Scientist: The target is thioredoxin-dependent peroxiredoxin.

Target sequence: MNTLQVGDKVPDFSSKDQDGNPVKLSDYKGKKLIIFFYPRANTPGCTAEACNLRDNYKELQANGYHILGVSEDGEKKQANFKNKYDFPFPLLADEDHTVINAFGVWGPKKFMGKEYDGLHRTTFLIDGDGTVARVISKVKTKDHAAQILEEA

Starting binder: SHKRRNQVLEAFKKTIEEMEKLYGKDKKFMNIMYDFMAQFMEQNKDKIESVTPEDVIKFFDEYFKGFDEPDMIQKKKDLREVLLKHVLEIMN

Here is the predicted structure of the unmutated complex.
């Protein structure tokens, strides 16, 4: 698993949001970006993380951040997730793992001696020139906005 | 004390063993089950010693409510039934 590190340039990507609208990394040129990767829409941990970001959205915006959520769920599941919880940011439907693989967050996981591949919950803070400024691999789902802002 | 944590892990172990007999060749489903269990333990780590069988099943229902494809309906029903049996037997 080759996760992007601080100082890396994010590979350009083209993807689609929950409604099928195109989303490209270049849409965020000159803008700070939070990309949060979550294993599966509408599950408790993923819901807690996205709701925490929603509840602190104005403060994150005041600090210059744009937000994208990413999972391998399809457009319908991402749209249902966004609409159910009224998330103010796009959710990318990354079924083919284009964005997931660009960030290197798919890989081996372990539980009670069982090994399986999955998405590793990770958040990247990206500068306006497309450079990774921070990688958060131990996400505090119920306090994620504060975790993001503590560096400031 | 880790009594409640160990009871949950034992219920999960027995659930894994039984579900392996039913669906062990369905790697996608088995991986979803492992992830559910891992997320339960992570999300509840600070309050694990006060967790009840009802808390486990409530978390299951929230985790699986978006799994409504035809091929998942029977599998999640079987998992719920097996999980409930083991949490009631071990944690009560």
């Amino acid at each position: 698993m080759n996760t992007l590190q601080v100082g890396d340039k994010v590979p350009d990507f083209s993807s689609k949001d929950q409604d099928g609208n195109p989303v490209k990394l270049s849409d965020y040129k000159g803008k700070k970006l939070i990309i949060f990767f979550y294993p599966r829409a509408n599950t408790p941990g993923c819901t807690a993380e996205a709701c925490n970001l929603r509840d602190n959205y104005k403060e994150l915006q005041a600090n210059g951040y744009h937000i994208l959520g990413v999972s391998e769920d399809g457009e319908k599941k991402q749209a249902n997730f966004k609409n159910k919880y009224d998330f103010p940011f796009p959710l990318l439907a990354d079924e083919d793992h284009t964005v997931i693989n660009a960030f290197g967050v798919w890989g081996p996981k372990k539980f009670m001696g069982k090994e399986y591949d999955g998405l590793h919950r990770t958040t990247f803070l990206i500068d306006g020139d497309g450079t990774v400024a921070r990688v958060i691999s131990k996400v505090k789902t119920k306090d994620h906005a504060a975790q993001i802002l503590e560096e400031a | 004390s880790h009594k409640r944590r160990n009871q949950v892990l034992e219920a999960f172990k027995k659930t894994i063993e039984e579900m392996e007999k039913l669906y062990g060749k369905d790697k996608k489903f088995m991986n979803i089950m492992y992830d559910f269990m891992a997320q339960f333990m992570e999300q509840n780590k600070d309050k694990i010693e006060s967790v009840t069988p009802e808390d486990v099943i409530k978390f299951f229902d929230e985790y699986f409510k978006g799994f409504d494809e035809p091929d998942m309906i029977q599998k999640k029903k079987d998992l719920r039934e097996v999980l409930l049996k083991h949490v009631l037997e071990i944690m009560n």

All structures and effects on binding here are computed predictions, not measurements.

What does Y34E/G66K do to the predicted strength of the complex?

Colleague: Nothing notable. Binder Tyr34, on helix 2, lies against target Lys114 and Tyr116, whereas glutamate meets target Phe111 and forms a salt bridge with Lys109. In the binder's loop, Gly66 only grazes target Lys77, while lysine reaches Asn42 but sits near the like-charged Lys84. Gains and losses may cancel, and the start remains the best design so far.

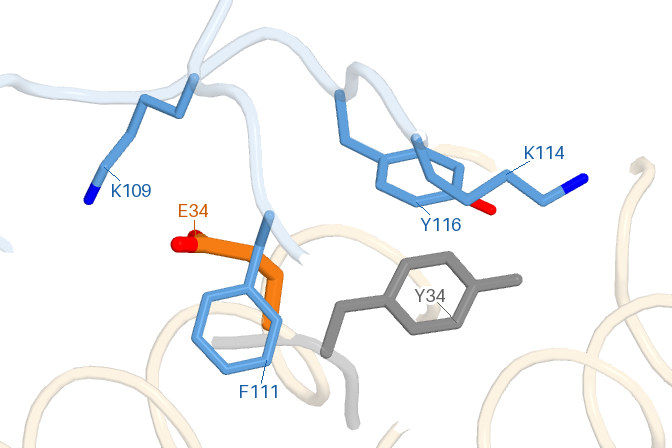
Y34E with target Lys109, Phe111, Lys114 and Tyr116, showing the old side chain in gray, the new in orange and target residues in blue. Each close-up shows one of several predicted models, with close polar atoms joined by dashes; the text counts only contacts that most of the models share.

Scientist: What is the impact of Y63N on binding strength?

Colleague: Predicted strength is unaffected. Binder Tyr63, on helix 3, rests against target Thr43 and Pro44. The smaller asparagine keeps only Thr43, and binder Gln43 and Glu62 lose touch with target Gly45 and Pro44, respectively. The ring seems dispensable, but the swap is not kept.

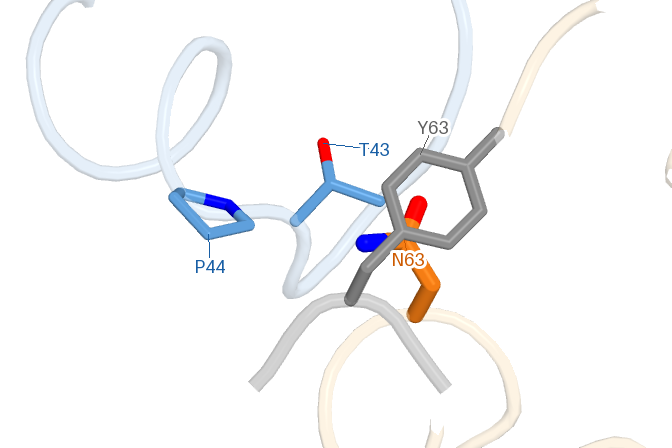
Y63N with target Thr43 and Pro44.

Scientist: Does the L9A/F59L variant bind more tightly than the best design so far?

Colleague: No, it is predicted to bind about as tightly. On binder helix 1, alanine only brushes the target Met112 that Leu9 leans on. On helix 3, leucine gives up Phe59's contact with target Pro44. Binder Ile16 now reaches target Phe111, which may compensate. Neither swap is retained.

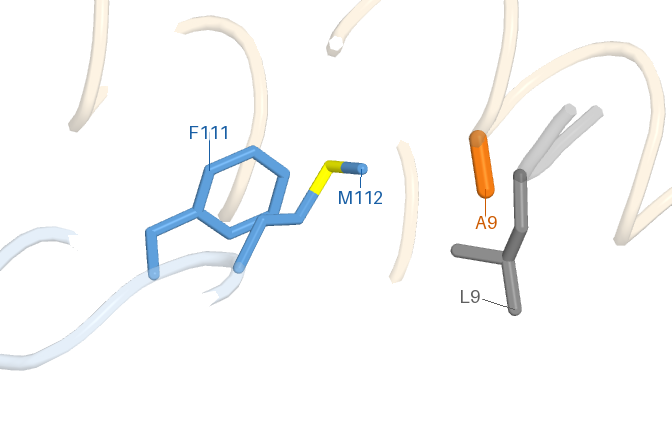
L9A with target Phe111 and Met112.

Scientist: What is your best estimate: does A38W strengthen, weaken or preserve binding?

Colleague: It preserves it, by this prediction. Binder Ala38, on helix 2, touches target Phe111, and so does tryptophan. With the larger ring, binder Ile16 gains contact with target Phe111 and Met112, while binder Asp35 loses target Lys109 and Tyr116. The bulk appears to rearrange the interface without improving it, so alanine stays.

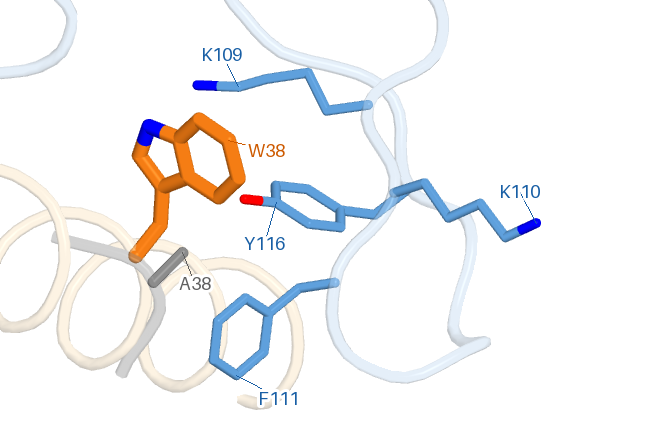
A38W with target Lys109, Lys110, Phe111 and Tyr116.

Scientist: Does L9F leave affinity intact?

Colleague: Yes, predicted affinity is intact. Leucine and phenylalanine both offer a nonpolar surface to target Met112. Binder Phe12 also reaches that methionine and binder Gln39 gains a hydrogen bond to target Thr43, but binder Asp35 again parts from target Lys109 and Tyr116. It looks like an even trade, and leucine stays.

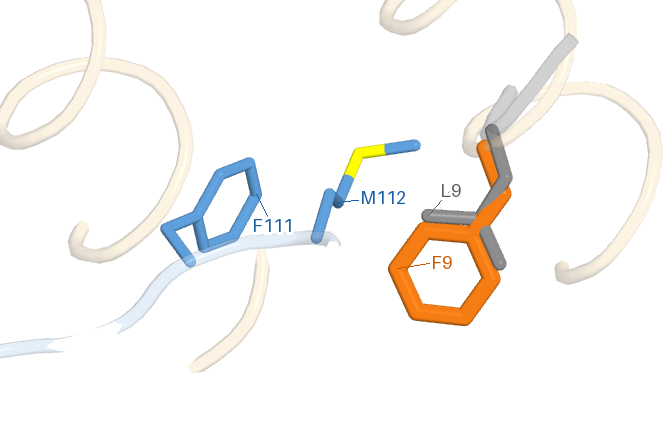
L9F with target Phe111 and Met112.

Scientist: Does Y63Q damage binding?

Colleague: It doesn't; modelled binding is stable. Glutamine keeps the tyrosine's contact with target Pro44 and drops Thr43, the reverse of asparagine. Binder Gln43 and Glu62 again lose contacts, while binder Asp35 gains a salt bridge to target Arg40. Either amide is tolerated here, and the start is still the best design so far.

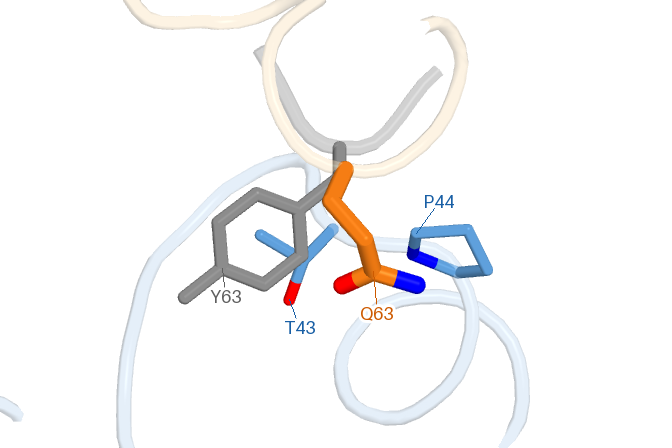
Y63Q with target Thr43 and Pro44.

Scientist: What does D35V do to the strength of the complex?

Colleague: It is predicted to weaken it. Binder Asp35, on helix 2, forms a salt bridge with target Lys109 and lies against Tyr116. Valine keeps only the tyrosine contact. The missing charge may matter, but other variants lose that bridge without penalty, so valine's poorer fit to a helix could also contribute. Aspartate stays.

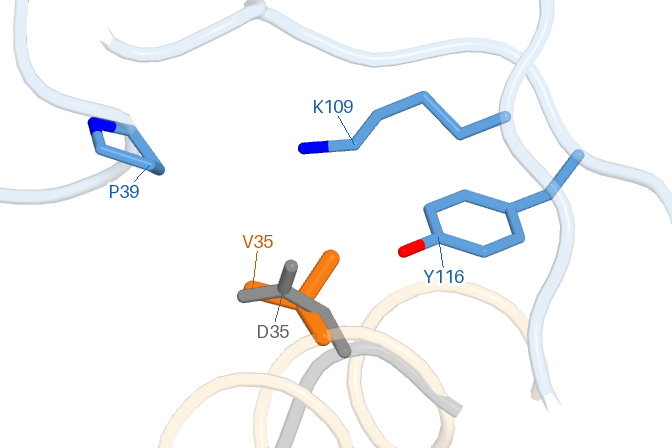
D35V with target Pro39, Lys109 and Tyr116.

Scientist: How does F59Y/E69R affect binding strength?

Colleague: Computed strength is essentially unchanged. Tyrosine at binder position 59 sits against target Pro44 as phenylalanine does. In the binder's loop, arginine loses Glu69's salt bridge with target Lys77 and finds no lasting partner, which suggests that this bridge contributes little. The pair is not carried forward.

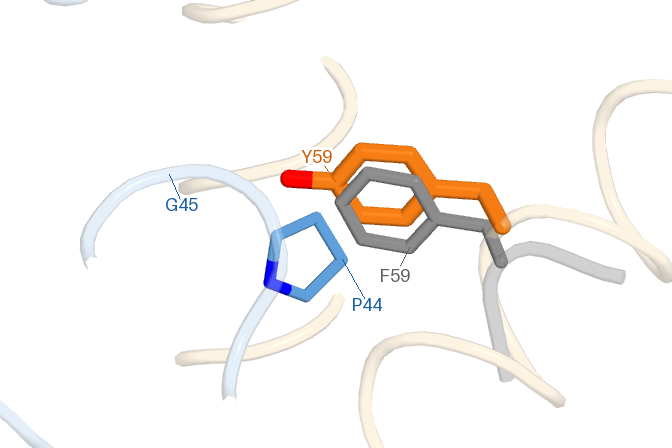
F59Y with target Pro44 and Gly45.

Scientist: Does the N31A/F67V variant bind more tightly than the best design so far?

Colleague: Yes, more tightly, according to the prediction. Alanine on binder helix 2 keeps Asn31's contact with target Tyr116, and valine in the loop keeps Phe67's contact with target Arg40. Binder Asp68 gains a salt bridge to target Lys77. Alanine favors helices and may suit the aromatic surface better, but neither swap can be credited alone. This becomes the best design so far.

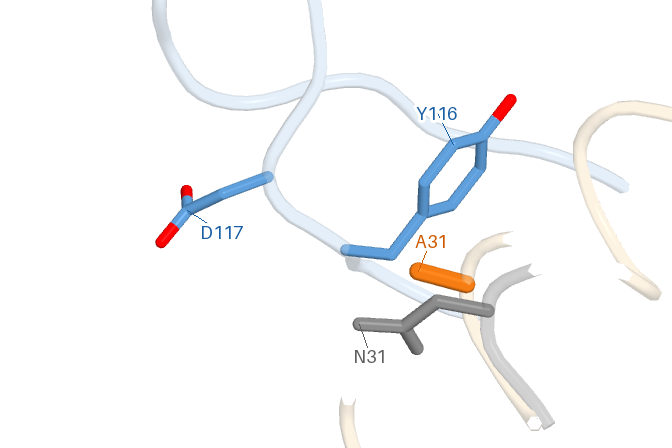
N31A with target Tyr116 and Asp117.

Scientist: On that background, would you expect K13I/I32D to strengthen, weaken or preserve binding?

Colleague: It is expected to preserve it. Binder Lys13, on helix 1, and Ile32, on helix 2, hardly reach the target. Isoleucine at 13 settles against target Met112, and aspartate at 32 forms a salt bridge with target Arg40. However, binder Val67 loses that arginine, and hydrogen bonds to target Tyr116 and Arg121 disappear as others form. These changes may offset each other, and neither swap is kept.

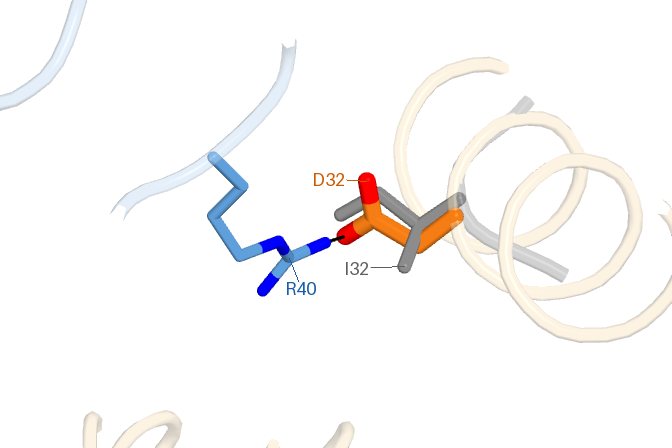
I32D with target Arg40.

Scientist: Is affinity intact after F12H/M41L?

Colleague: Yes, as modelled. Binder Phe12, on helix 1, and Met41, on helix 2, both touch target Phe111. Leucine maintains that contact, while the more polar histidine only skims it and target Met112. Binder Asp35 loses its partners, but binder Tyr34 now meets target Phe111, perhaps helping to keep it covered. The best design so far is unchanged.

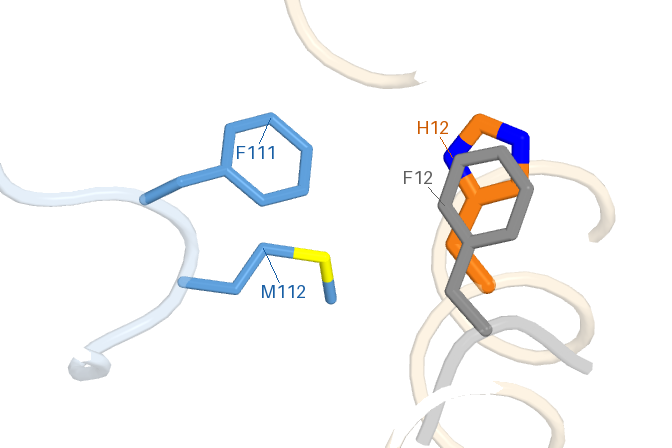
F12H with target Phe111 and Met112.

Scientist: Assess whether E20G harms binding.

Colleague: It doesn't; predicted binding holds steady. Binder Glu20, on helix 1, forms a salt bridge with target Lys114, and glycine offers nothing in its place. Ion pairs often add little when water competes for both charges, which may apply here. Glutamate stays.

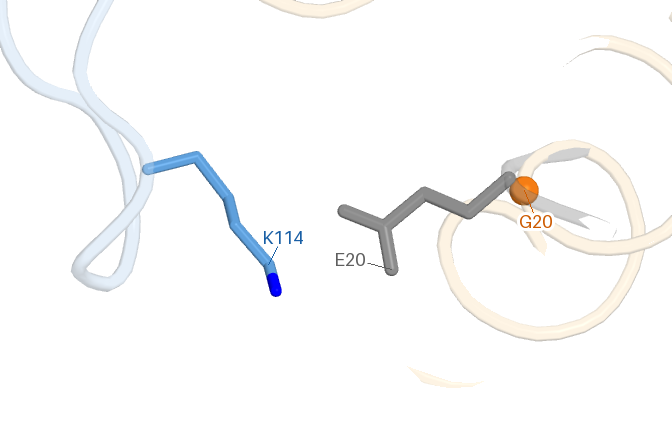
E20G with target Lys114.

Scientist: What does F59D/D68Q do to the strength of the complex?

Colleague: Nothing notable in the prediction. Aspartate at binder position 59 abandons the ring's contact with target Pro44, and glutamine in the loop gives up Asp68's salt bridge to target Lys77. Neither finds a stable partner, so the contacts don't explain why there is no cost. Both swaps are set aside.

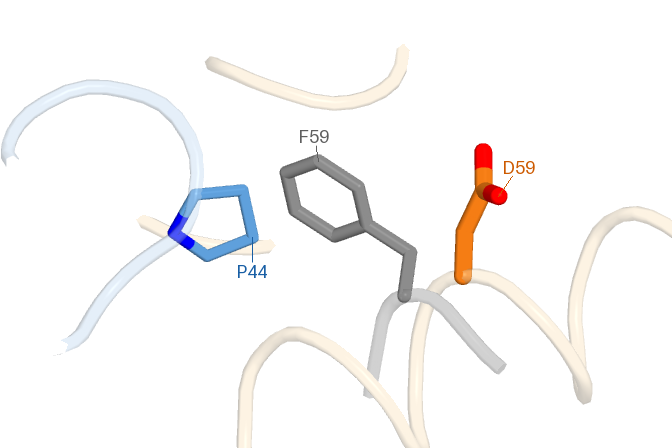
F59D with target Pro44.

Scientist: What is the impact of D68N on binding strength?

Colleague: Predicted strength increases. Asparagine also loses the salt bridge to target Lys77, and binder Val67 leaves target Arg40, but binder Lys65 now lies against target Asn42 and hydrogen-bonds to it. The benefit may come indirectly, through a repositioned loop. Removing the charge may not be enough, since glutamine brings no gain, although F59D clouds that comparison. D68N joins the best design so far.

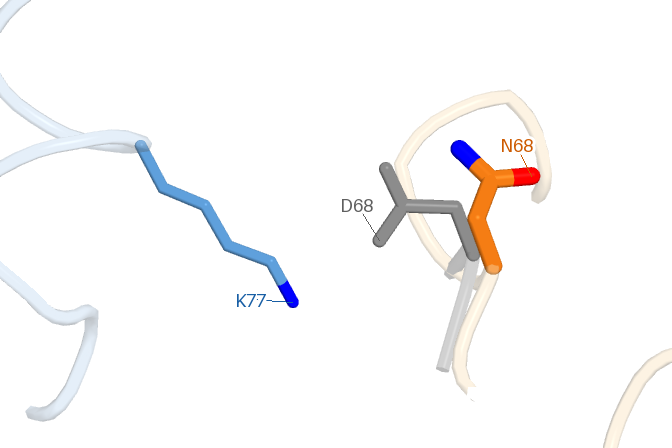
D68N with target Lys77.

Scientist: Does the Q39D variant bind more tightly than that design?

Colleague: Yes, it is predicted to bind more tightly. Binder Gln39, on helix 2, hydrogen-bonds to target Arg121. Aspartate turns this into a salt bridge and adds a hydrogen bond to the backbone of target Gly45. A short, negative side chain seems well suited to a spot offering both a positive charge and a backbone donor. Q39D is carried forward.

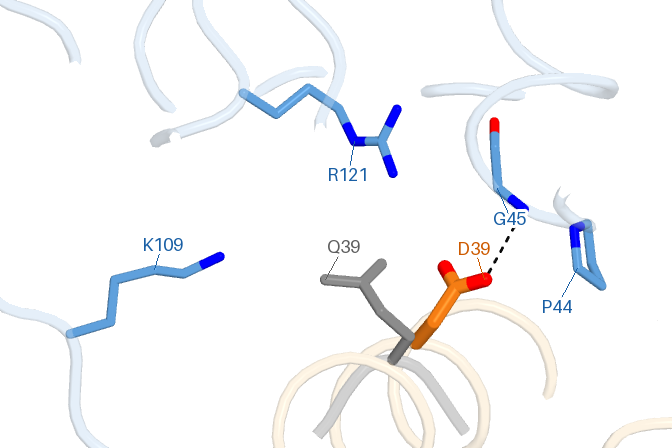
Q39D with target Pro44, Gly45, Lys109 and Arg121.

Scientist: By your best estimate, does D39Y strengthen, weaken or preserve binding?

Colleague: It weakens it, by the computed estimate. Tyrosine keeps the backbone hydrogen bond to target Gly45 and rests against Pro44 and Gly45, but loses the salt bridge with Arg121. Binder Gln43 also loses its hold on target Gly45, Thr141 and Lys142. The ring probably both forfeits a useful charge and disturbs its neighbor, so aspartate stays.

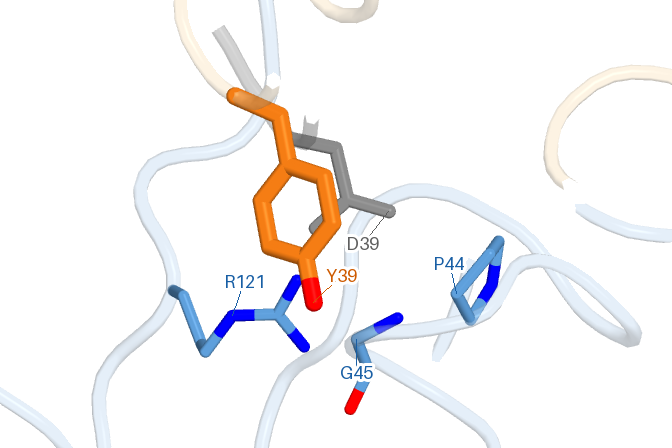
D39Y with target Pro44, Gly45 and Arg121.

Scientist: Does A38G leave affinity intact?

Colleague: Yes, predicted affinity is intact. Without alanine's methyl group, binder position 38 scarcely reaches target Phe111. Glycine, alanine and tryptophan all fare similarly, so size seems to matter little here, perhaps because other binder residues also cover that ring. The swap is not kept.

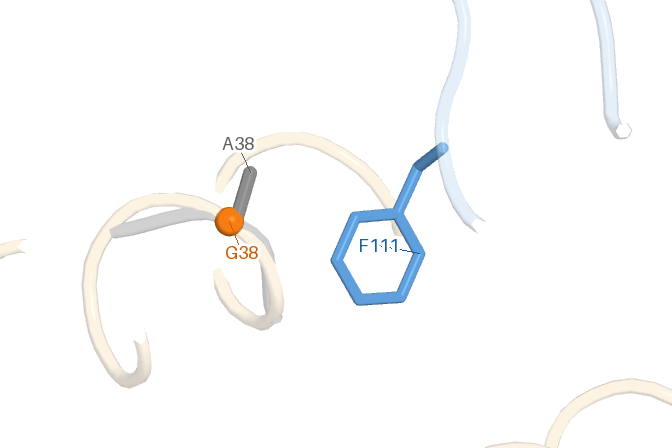
A38G with target Phe111.

Scientist: Which design is best overall?

Colleague: The one carrying N31A/Q39D/F67V/D68N. Its predicted binding is far better than the start's, and its interface is modelled with confidence.

Final binder: SHKRRNQVLEAFKKTIEEMEKLYGKDKKFMAIMYDFMADFMEQNKDKIESVTPEDVIKFFDEYFKGVNEPDMIQKKKDLREVLLKHVLEIMN

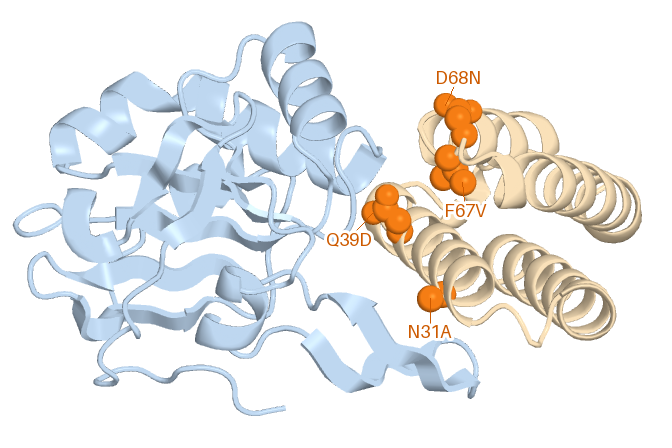
The whole final complex, with the target in pale blue, the binder in pale orange and side chains that differ from the start as orange spheres.

Scientist: What does this target want from a binder?

Colleague: The predictions favor short acidic side chains on binder helix 2. Asp39 pairs with target Arg121 and the Gly45 backbone, and Asp35 engages target Lys109 and Tyr116. They also favor binder Ala31 and Val67, judged only as a pair, and asparagine at loop position 68, even though it makes no lasting target contact.

Nonpolar contacts make up much of the rest. Binder Phe12, Ile16, Met37, Ala38 and Met41 surround target Phe111, and binder Leu9 meets target Met112. Binder Tyr34 lies along target Lys114 and Tyr116, while binder Phe59 and Tyr63 cover target Pro44. Those that are varied tolerate substitution, and extra bulk brings no predicted gain.

The predictions argue against valine at binder position 35 and tyrosine at 39. They also caution against valuing every salt bridge equally, since variants lacking those from binder positions 20, 68 or 69 fare no worse. The best-supported place for a negative charge is binder position 39, facing target Arg121.